Engineer: The target is a PDZ domain-containing protein from the alga Guillardia theta; PDZ domains commonly grip the tail ends of other proteins. Its sequence, possibly one domain of the full protein, is: MNASLASTKQPAGQGKRGGVGIVCCHEDLSGALRVIACVKGSPAERSKKIFPGMALVKIDEEPVEGKSMERIGILMGGTIGSSVRLTLLQPDKHPVSVTLQRAPC
The binder is a 78-residue minibinder, and its starting sequence is: QEELEIEAEVERTRTRLEDGKVRVTYRVTVRVRYRGEEVTKRIEVTSPSFFYASLPFKIGGRYYRLRFFFFFFEEEEQ

Co-folded model of the target and the binder:
Amino acid sequence: MNASLASTKQPAGQGKRGGVGIVCCHEDLSGALRVIACVKGSPAERSKKIFPGMALVKIDEEPVEGKSMERIGILMGGTIGSSVRLTLLQPDKHPVSVTLQRAPC
Amino acid sequence: QEELEIEAEVERTRTRLEDGKVRVTYRVTVRVRYRGEEVTKRIEVTSPSFFYASLPFKIGGRYYRLRFFFFFFEEEEQ
Repeated sequence: MNASLASTKQPAGQGKRGGVGIVCCHEDLSGALRVIACVKGSPAERSKKIFPGMALVKIDEEPVEGKSMERIGILMGGTIGSSVRLTLLQPDKHPVSVTLQRAPC
Repeated sequence: QEELEIEAEVERTRTRLEDGKVRVTYRVTVRVRYRGEEVTKRIEVTSPSFFYASLPFKIGGRYYRLRFFFFFFEEEEQ
């Protein structure tokens, strides 16, 4: 069994940075970014609106499709206390919009 | 019409070091199930800003690759 790991720090920024605490997987063939967990105590978990099986499709005004994982990480992160709006699809394809405040996750 | 069932659990541990810095460790357990078969993979990562992993596995006679992302950030020390 071989697992490969990559870690990327974002450029030194403007104040403390946070996220919303979602864990996604990206299937080899489909390109879909699927939620598989929320970090305990995170903004995503506390919202009670983000669950495994949903697909992440937009971050603020930016579609996720076609973007690199590094770019998506940059969009997801930001100054602690700032807001980010996520658009997700439920398993039945119904869209949901969730606005979260970034925090240390 | 059966699909892979994929579940993950994330444990986060914060350890305050003697110099005042914080070490954050993420332990992720991923479980994949298919037709009564189950594969479990575990990842441990310390103090990343942003992180992904690629997990090869075999289940049901086929090979798969799961690309797996955390979207989290380290605290900055003042």
What does the site look like?

Analyst: It is mostly greasy. Target strands contribute Ile22, Val23, Cys24, Leu33 and Ile36, and a helix adds Met69, Ile72 and Met76. At one edge sit the basic Lys16 and Arg17, near the chain end at Cys105. The binder's strand 5 pairs with the target strand running from Ile22 to His26, while its strand 4 runs beside Ser4 to Ala6. Every structure and every outcome we discuss is a model's computation, not a measurement.

Engineer: Start with glutamate in place of Phe73, in the loop after strand 5.

Analyst: Phe73 lies against the target's Arg17 and Gly18. The substitution is predicted to be tolerated, with binding about the same, so the parent sequence stays as it is. Glu73 still contacts Arg17 and Gly18. Its negative charge suits Arg17, which may make up for the lost aromatic ring.

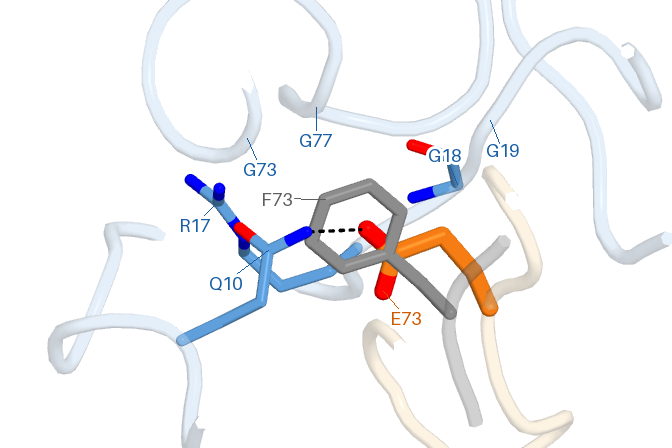
Glutamate in place of Phe73, with the old side chain gray, the new one orange and target residues including Arg17 and Gly18 blue. Each close-up shows one of several predicted models, with close polar atoms joined by dashes; the description keeps to bonds found in a majority of the models.

Engineer: And threonine in place of Phe73?

Analyst: The starting point is the same phenylalanine against Arg17 and Gly18. This mutant, too, is neutral by the calculation, and it is not carried forward. Thr73 makes only slight contact with Arg17, Gly18 and the target's chain end. Since a ring, a charge and a small polar group all score alike, the position is probably undemanding in this background.

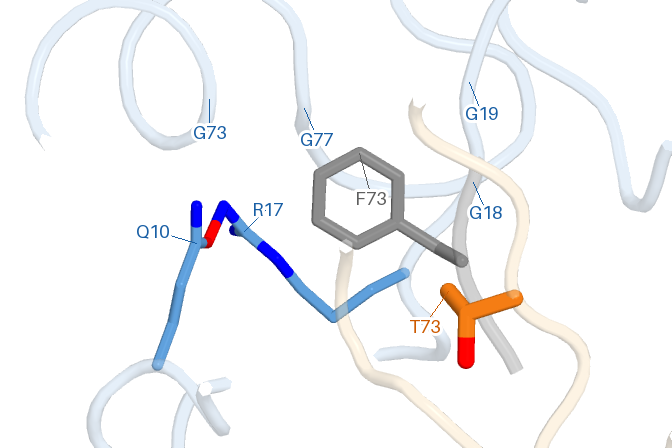
Threonine in place of Phe73, near the target's Arg17, Gly18 and Gly73.

Engineer: Next, strand 4: glycine in place of Tyr52.

Analyst: Tyr52 rests its side chain on the target's Ala6. The substitution is predicted to be advantageous, a plain gain, and glycine joins the parent sequence. Gly52 now forms a backbone-to-backbone hydrogen bond with Ala6, and the binder's Phe73 gains one with Cys105. Removing a bulky side chain probably lets the two backbones come together.

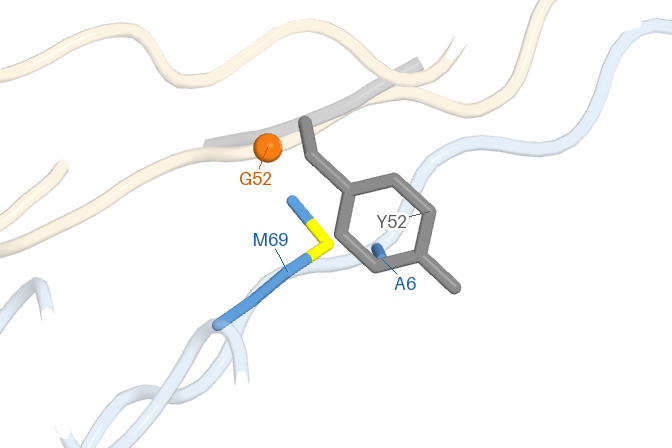
Glycine in place of Tyr52, with the target's Ala6 and Met69.

Engineer: Now tyrosine in place of Phe69, in the middle of strand 5.

Analyst: Phe69 pairs through its backbone with the target's Cys24, and its ring covers Cys24, Leu33 and Met69. The calculation favors the mutant, again by a plain margin, so Tyr69 is carried forward. It keeps all those contacts and adds a hydrogen bond to the target's His26. Tyrosine likely works because it remains aromatic while offering a polar group to a polar neighbor.

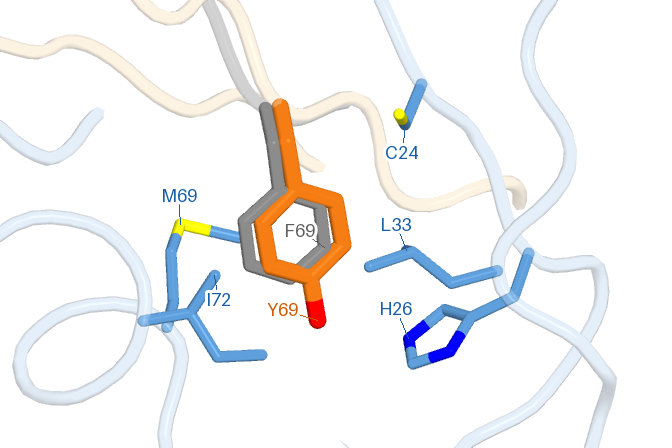
Tyrosine in place of Phe69, with the target's Cys24, His26, Leu33 and Met69.

Engineer: A double mutant: leucine in place of Glu7 on strand 1, and tyrosine in place of Phe72 just after strand 5.

Analyst: Glu7 only grazes the target's Ile36, whereas Phe72 lies on Val23 and Val39. Together the substitutions are predicted to be severely damaging, and the parent sequence is unchanged. The model cannot place this mutant reliably, so there are no new contacts to read. A polar hydroxyl beside two valines could be unwelcome, but the pair cannot be separated here.

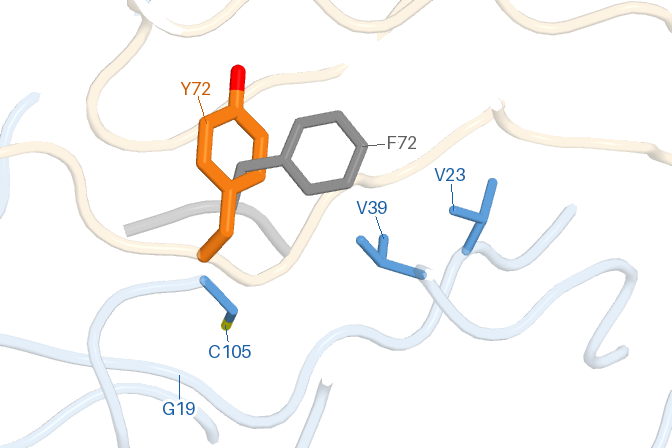
Tyrosine in place of Phe72, with the target's Val23, Val39 and Cys105.

Engineer: Methionine in place of Val10, on strand 1?

Analyst: Val10 sits against the target's Val39. The mutant is predicted to bind far worse and is dropped. Once more the model gives no trustworthy placement. Both side chains are greasy, so lost hydrophobicity is an unlikely cause; methionine's greater length may be the trouble.

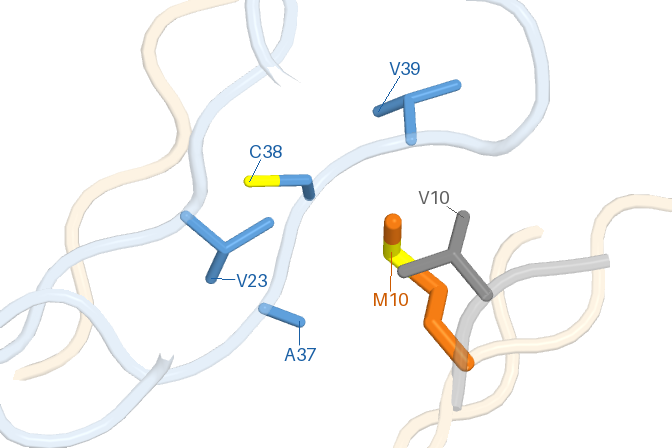
Methionine in place of Val10, with the target's Val23, Ala37 and Val39.

Engineer: Same strand: tyrosine in place of Ile6.

Analyst: Ile6 covers the target's Ile36. The calculation strongly disfavors this substitution, and isoleucine stays. Yet Tyr6 still reaches Ile36 and also touches Cys25, so the contacts do not explain the loss. Tyrosine's larger, more polar side chain may simply suit this greasy spot less well.

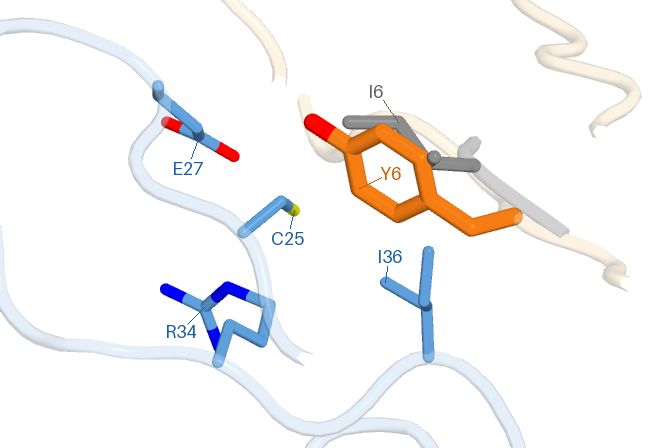
Tyrosine in place of Ile6, with the target's Cys25, Arg34 and Ile36.

Engineer: Two neighbors on strand 4 next: asparagine in place of Ser54 and asparagine in place of Leu55.

Analyst: Ser54 holds a backbone-to-backbone hydrogen bond with the target's Ser4; Leu55 has no lasting contact with the target. A large loss is predicted, so neither change is kept. The binder shifts on the target, and the bond to Ser4 disappears, along with contacts from Tyr26, Leu66 and Arg67 elsewhere on the binder. Swapping greasy Leu55 for a polar residue may harm the binder's own packing, though the two effects cannot be told apart.

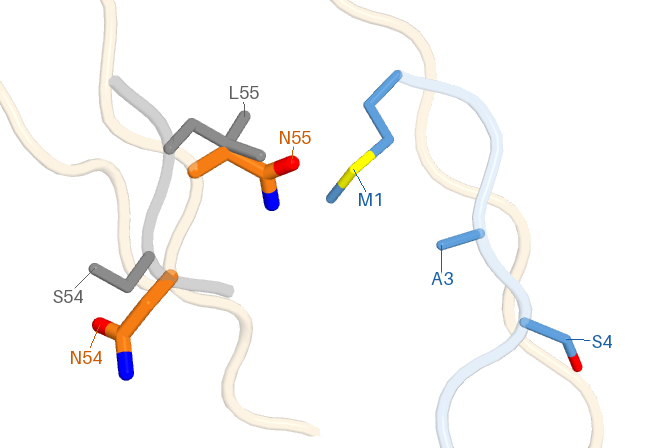
Asparagines in place of Ser54 and Leu55, with the target's Met1, Ala3 and Ser4.

Engineer: Glycine in place of Ser54, then, combined with aspartate in place of Glu75 in the end loop.

Analyst: Ser54 has that backbone bond to Ser4, and Glu75 lies along the target's Lys16. This mutant is predicted to bind worse, a plain loss rather than a large one, and the parent sequence stands. Neither new residue keeps a steady contact with the target. Aspartate carries the same charge as glutamate but is shorter, which may be why it misses Lys16; how much each substitution costs is unknown.

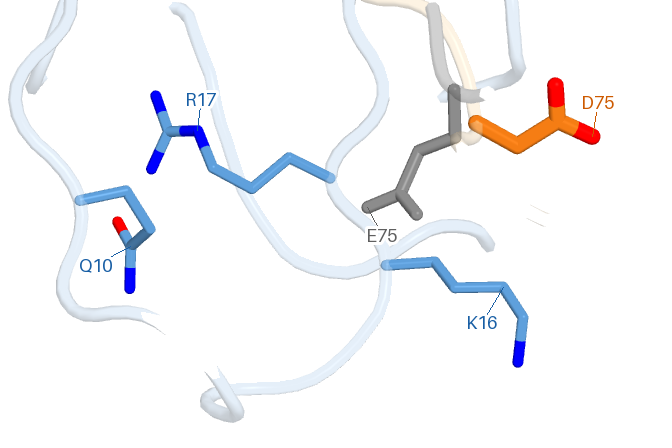
Aspartate in place of Glu75, with the target's Gln10, Lys16 and Arg17.

Engineer: Back to strand 5: valine in place of Tyr69.

Analyst: Tyr69 pairs with Cys24, covers Cys24, Leu33 and Met69, and bonds to His26, all on the target. Valine is predicted to be heavily damaging there, so tyrosine remains. The backbone bond to Cys24 survives, but of the side-chain contacts only Met69 is left. Valine is probably too small to fill the space and has no polar group for His26.

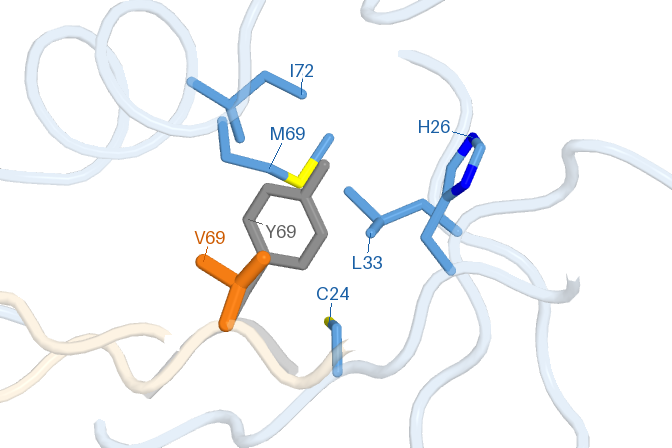
Valine in place of Tyr69, with the target's Cys24, His26, Leu33 and Met69.

Engineer: Isoleucine in place of Glu74, in the end loop?

Analyst: Glu74 has only faint contact with the target's Pro104 and Cys105. The substitution makes no real difference by the calculation, and glutamate is retained. Ile74 brushes Arg17 instead, while small contacts come and go elsewhere. A residue touching so little probably has little influence.

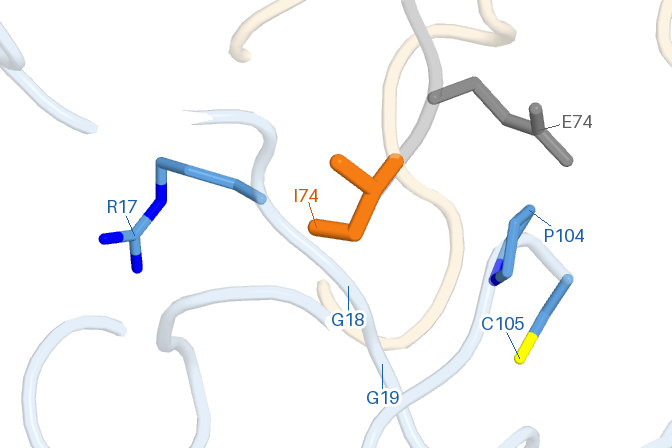
Isoleucine in place of Glu74, with the target's Arg17, Pro104 and Cys105.

Engineer: Another pair: leucine in place of Ala8 on strand 1, and serine in place of Phe71 on strand 5.

Analyst: Ala8 touches the target's Ile36. Phe71 pairs with Ile22 through its backbone, and its ring sits among Ile22, Cys24, Ile72, Gly73 and Met76. The double mutant is predicted to bind far more weakly and is discarded, with no dependable placement on the target. Serine is small and polar, a poor match for such a greasy pocket, but leucine's added bulk at position 8 could contribute too.

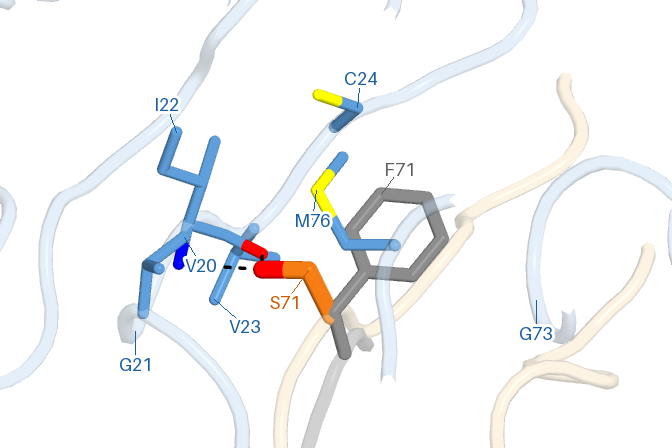
Serine in place of Phe71, with the target's Ile22, Cys24, Gly73 and Met76.

Engineer: Proline in place of Gly52, then.

Analyst: Gly52 makes the backbone bond with the target's Ala6. Proline brings a large predicted loss, and glycine stays. Pro52 has no steady contact with the target, and the bond to Ala6 is gone. Proline lacks the backbone N-H that other residues have, so it probably suits strand pairing poorly.

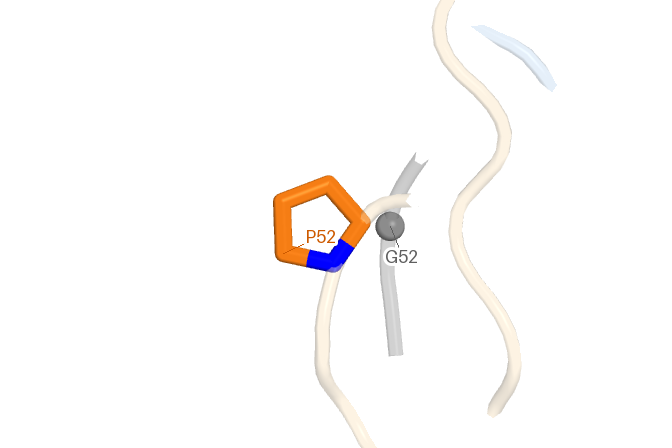
Proline in place of Gly52, the old binder laid onto the new pose, with no target residue close enough to be drawn.

Engineer: Valine in place of Ser54, together with glutamate in place of Phe73.

Analyst: Ser54 has its backbone bond to Ser4. Phe73 now touches Arg17, Gly18, Gly19, Met76 and Gly77, and pairs through its backbone with Cys105, all on the target. The calculation favors this mutant by a wide margin, and both substitutions enter the parent sequence. Val54 and Glu73 keep those backbone bonds, and Glu73 still meets Arg17 and Gly18. The contacts barely change, so they do not account for so large a gain. Glutamate alone was neutral in the starting design, which hints at valine, but the background has since changed.

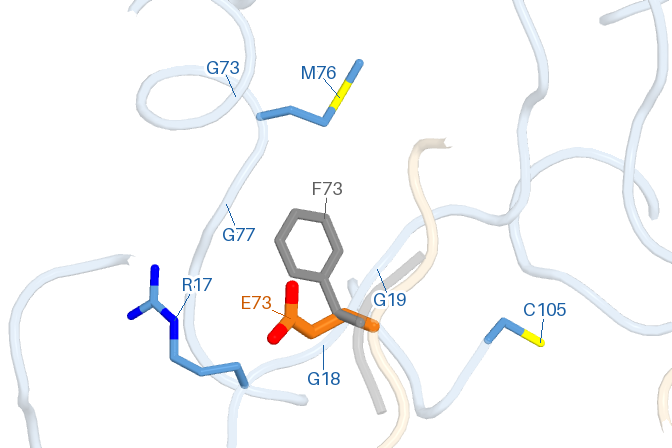
Glutamate in place of Phe73, with the target's Arg17, Gly18, Met76 and Cys105.

Engineer: Proline in place of Arg12 on strand 1, with valine in place of Phe72.

Analyst: Arg12 only skims the target's Val39 and Pro104, while Phe72 covers Gly21, Val23 and Val39. The pair is predicted to be highly damaging and goes no further. The binder shifts: Pro12 rests on Val39, Val72 reaches Cys105 instead, and Glu73 loses Arg17 and Gly18. Valine's smaller size may leave Phe72's place poorly filled, but proline could be responsible.

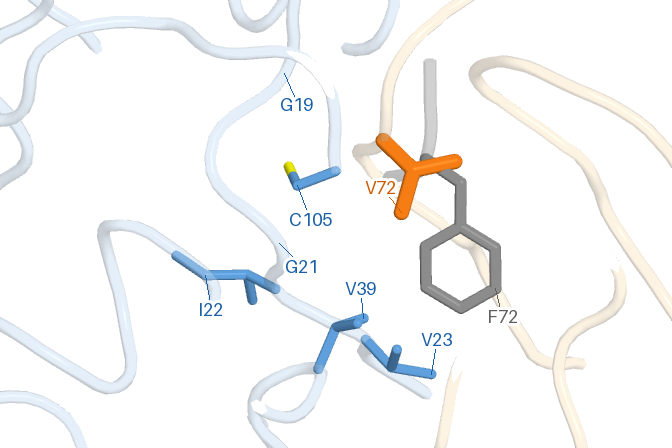
Valine in place of Phe72, with the target's Gly21, Val23, Val39 and Cys105.

Engineer: What about proline in place of Arg12 alone?

Analyst: The old arginine has the same faint contacts with Val39 and Pro104. By itself, proline is still strongly disfavored, so arginine stays. Pro12 rests on Val39, yet the binder shifts again and Phe71 loses a backbone bond to the target's Gly21. Proline probably disturbs the strand. It is enough to cause a large loss, which leaves the effect of valine at position 72 unresolved.

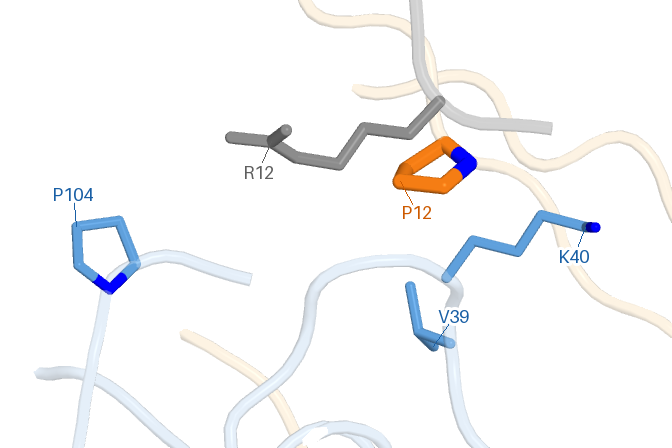
Proline in place of Arg12, with the target's Val39, Lys40 and Pro104.

Engineer: And serine in place of Glu7, with proline in place of Ser47 in a loop?

Analyst: Glu7 barely meets the target's Ile36, and Ser47 has no steady contact with the target. The mutant is predicted to bind far worse, and neither substitution is kept. Ser7 still grazes Ile36 and Pro47 touches nothing lasting, but Glu73 loses its backbone bond to Cys105. The direct contacts do not explain the size of the loss; proline's rigidity may reshape the loop.

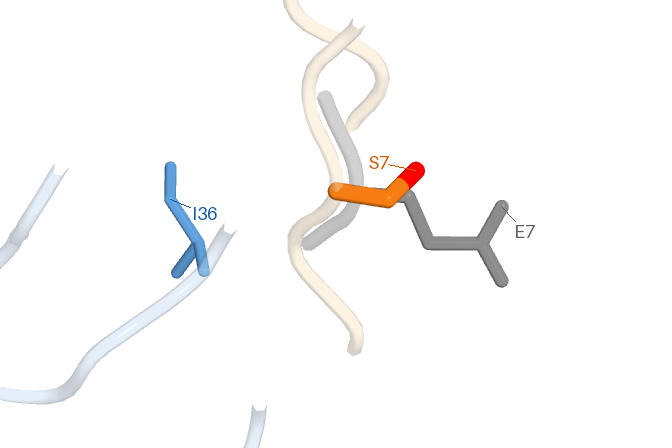
Serine in place of Glu7, with the target's Ile36.

Engineer: So which design finishes best?

Analyst: The parent sequence carrying Gly52, Tyr69, Val54 and Glu73, which is predicted to bind far better than the starting design, with a confidently modelled interface. The final sequence is: QEELEIEAEVERTRTRLEDGKVRVTYRVTVRVRYRGEEVTKRIEVTSPSFFGAVLPFKIGGRYYRLRFYFFFEEEEEQ

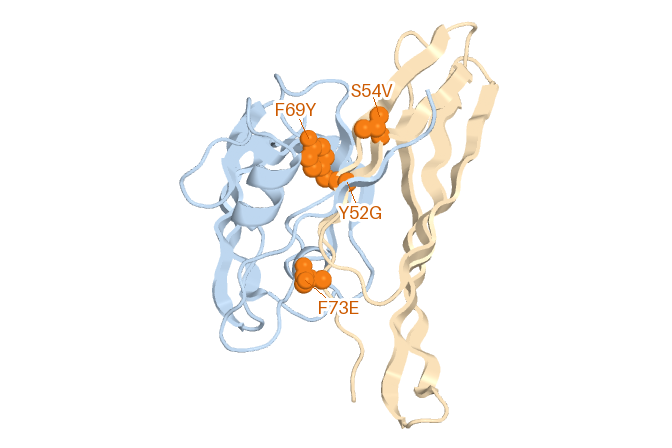
The whole final complex, target pale blue and binder pale orange, with the side chains that differ from the start as orange spheres.

Engineer: What does this target want from a binder?

Analyst: The predictions favor a strand paired with the target's Ile22 to His26 and carrying large aromatic side chains. Position 69 does best with tyrosine, which covers Leu33 and Met69 and can bond to His26; valine is too small. Phe71 and Phe72 fill greasy ground and are worth keeping, though their replacements were only tried alongside other changes.

On strand 4, position 52 favors glycine, beside Ala6, over tyrosine or proline. Position 54 appears to favor valine over serine, with glycine and asparagine doing poorly, but always in combination. On strand 1, keep Ile6 and Val10 against Ile36 and Val39, and keep proline out of position 12.

Near Arg17 and Lys16, acidic residues fit at positions 73 and 75, although position 73 also accepts other types and the evidence at 75 is mixed with a second change. Position 74 is permissive. Above all, avoid proline in the paired strands, and be wary of changing residues that hardly touch the target: Arg12 shows that they can still matter.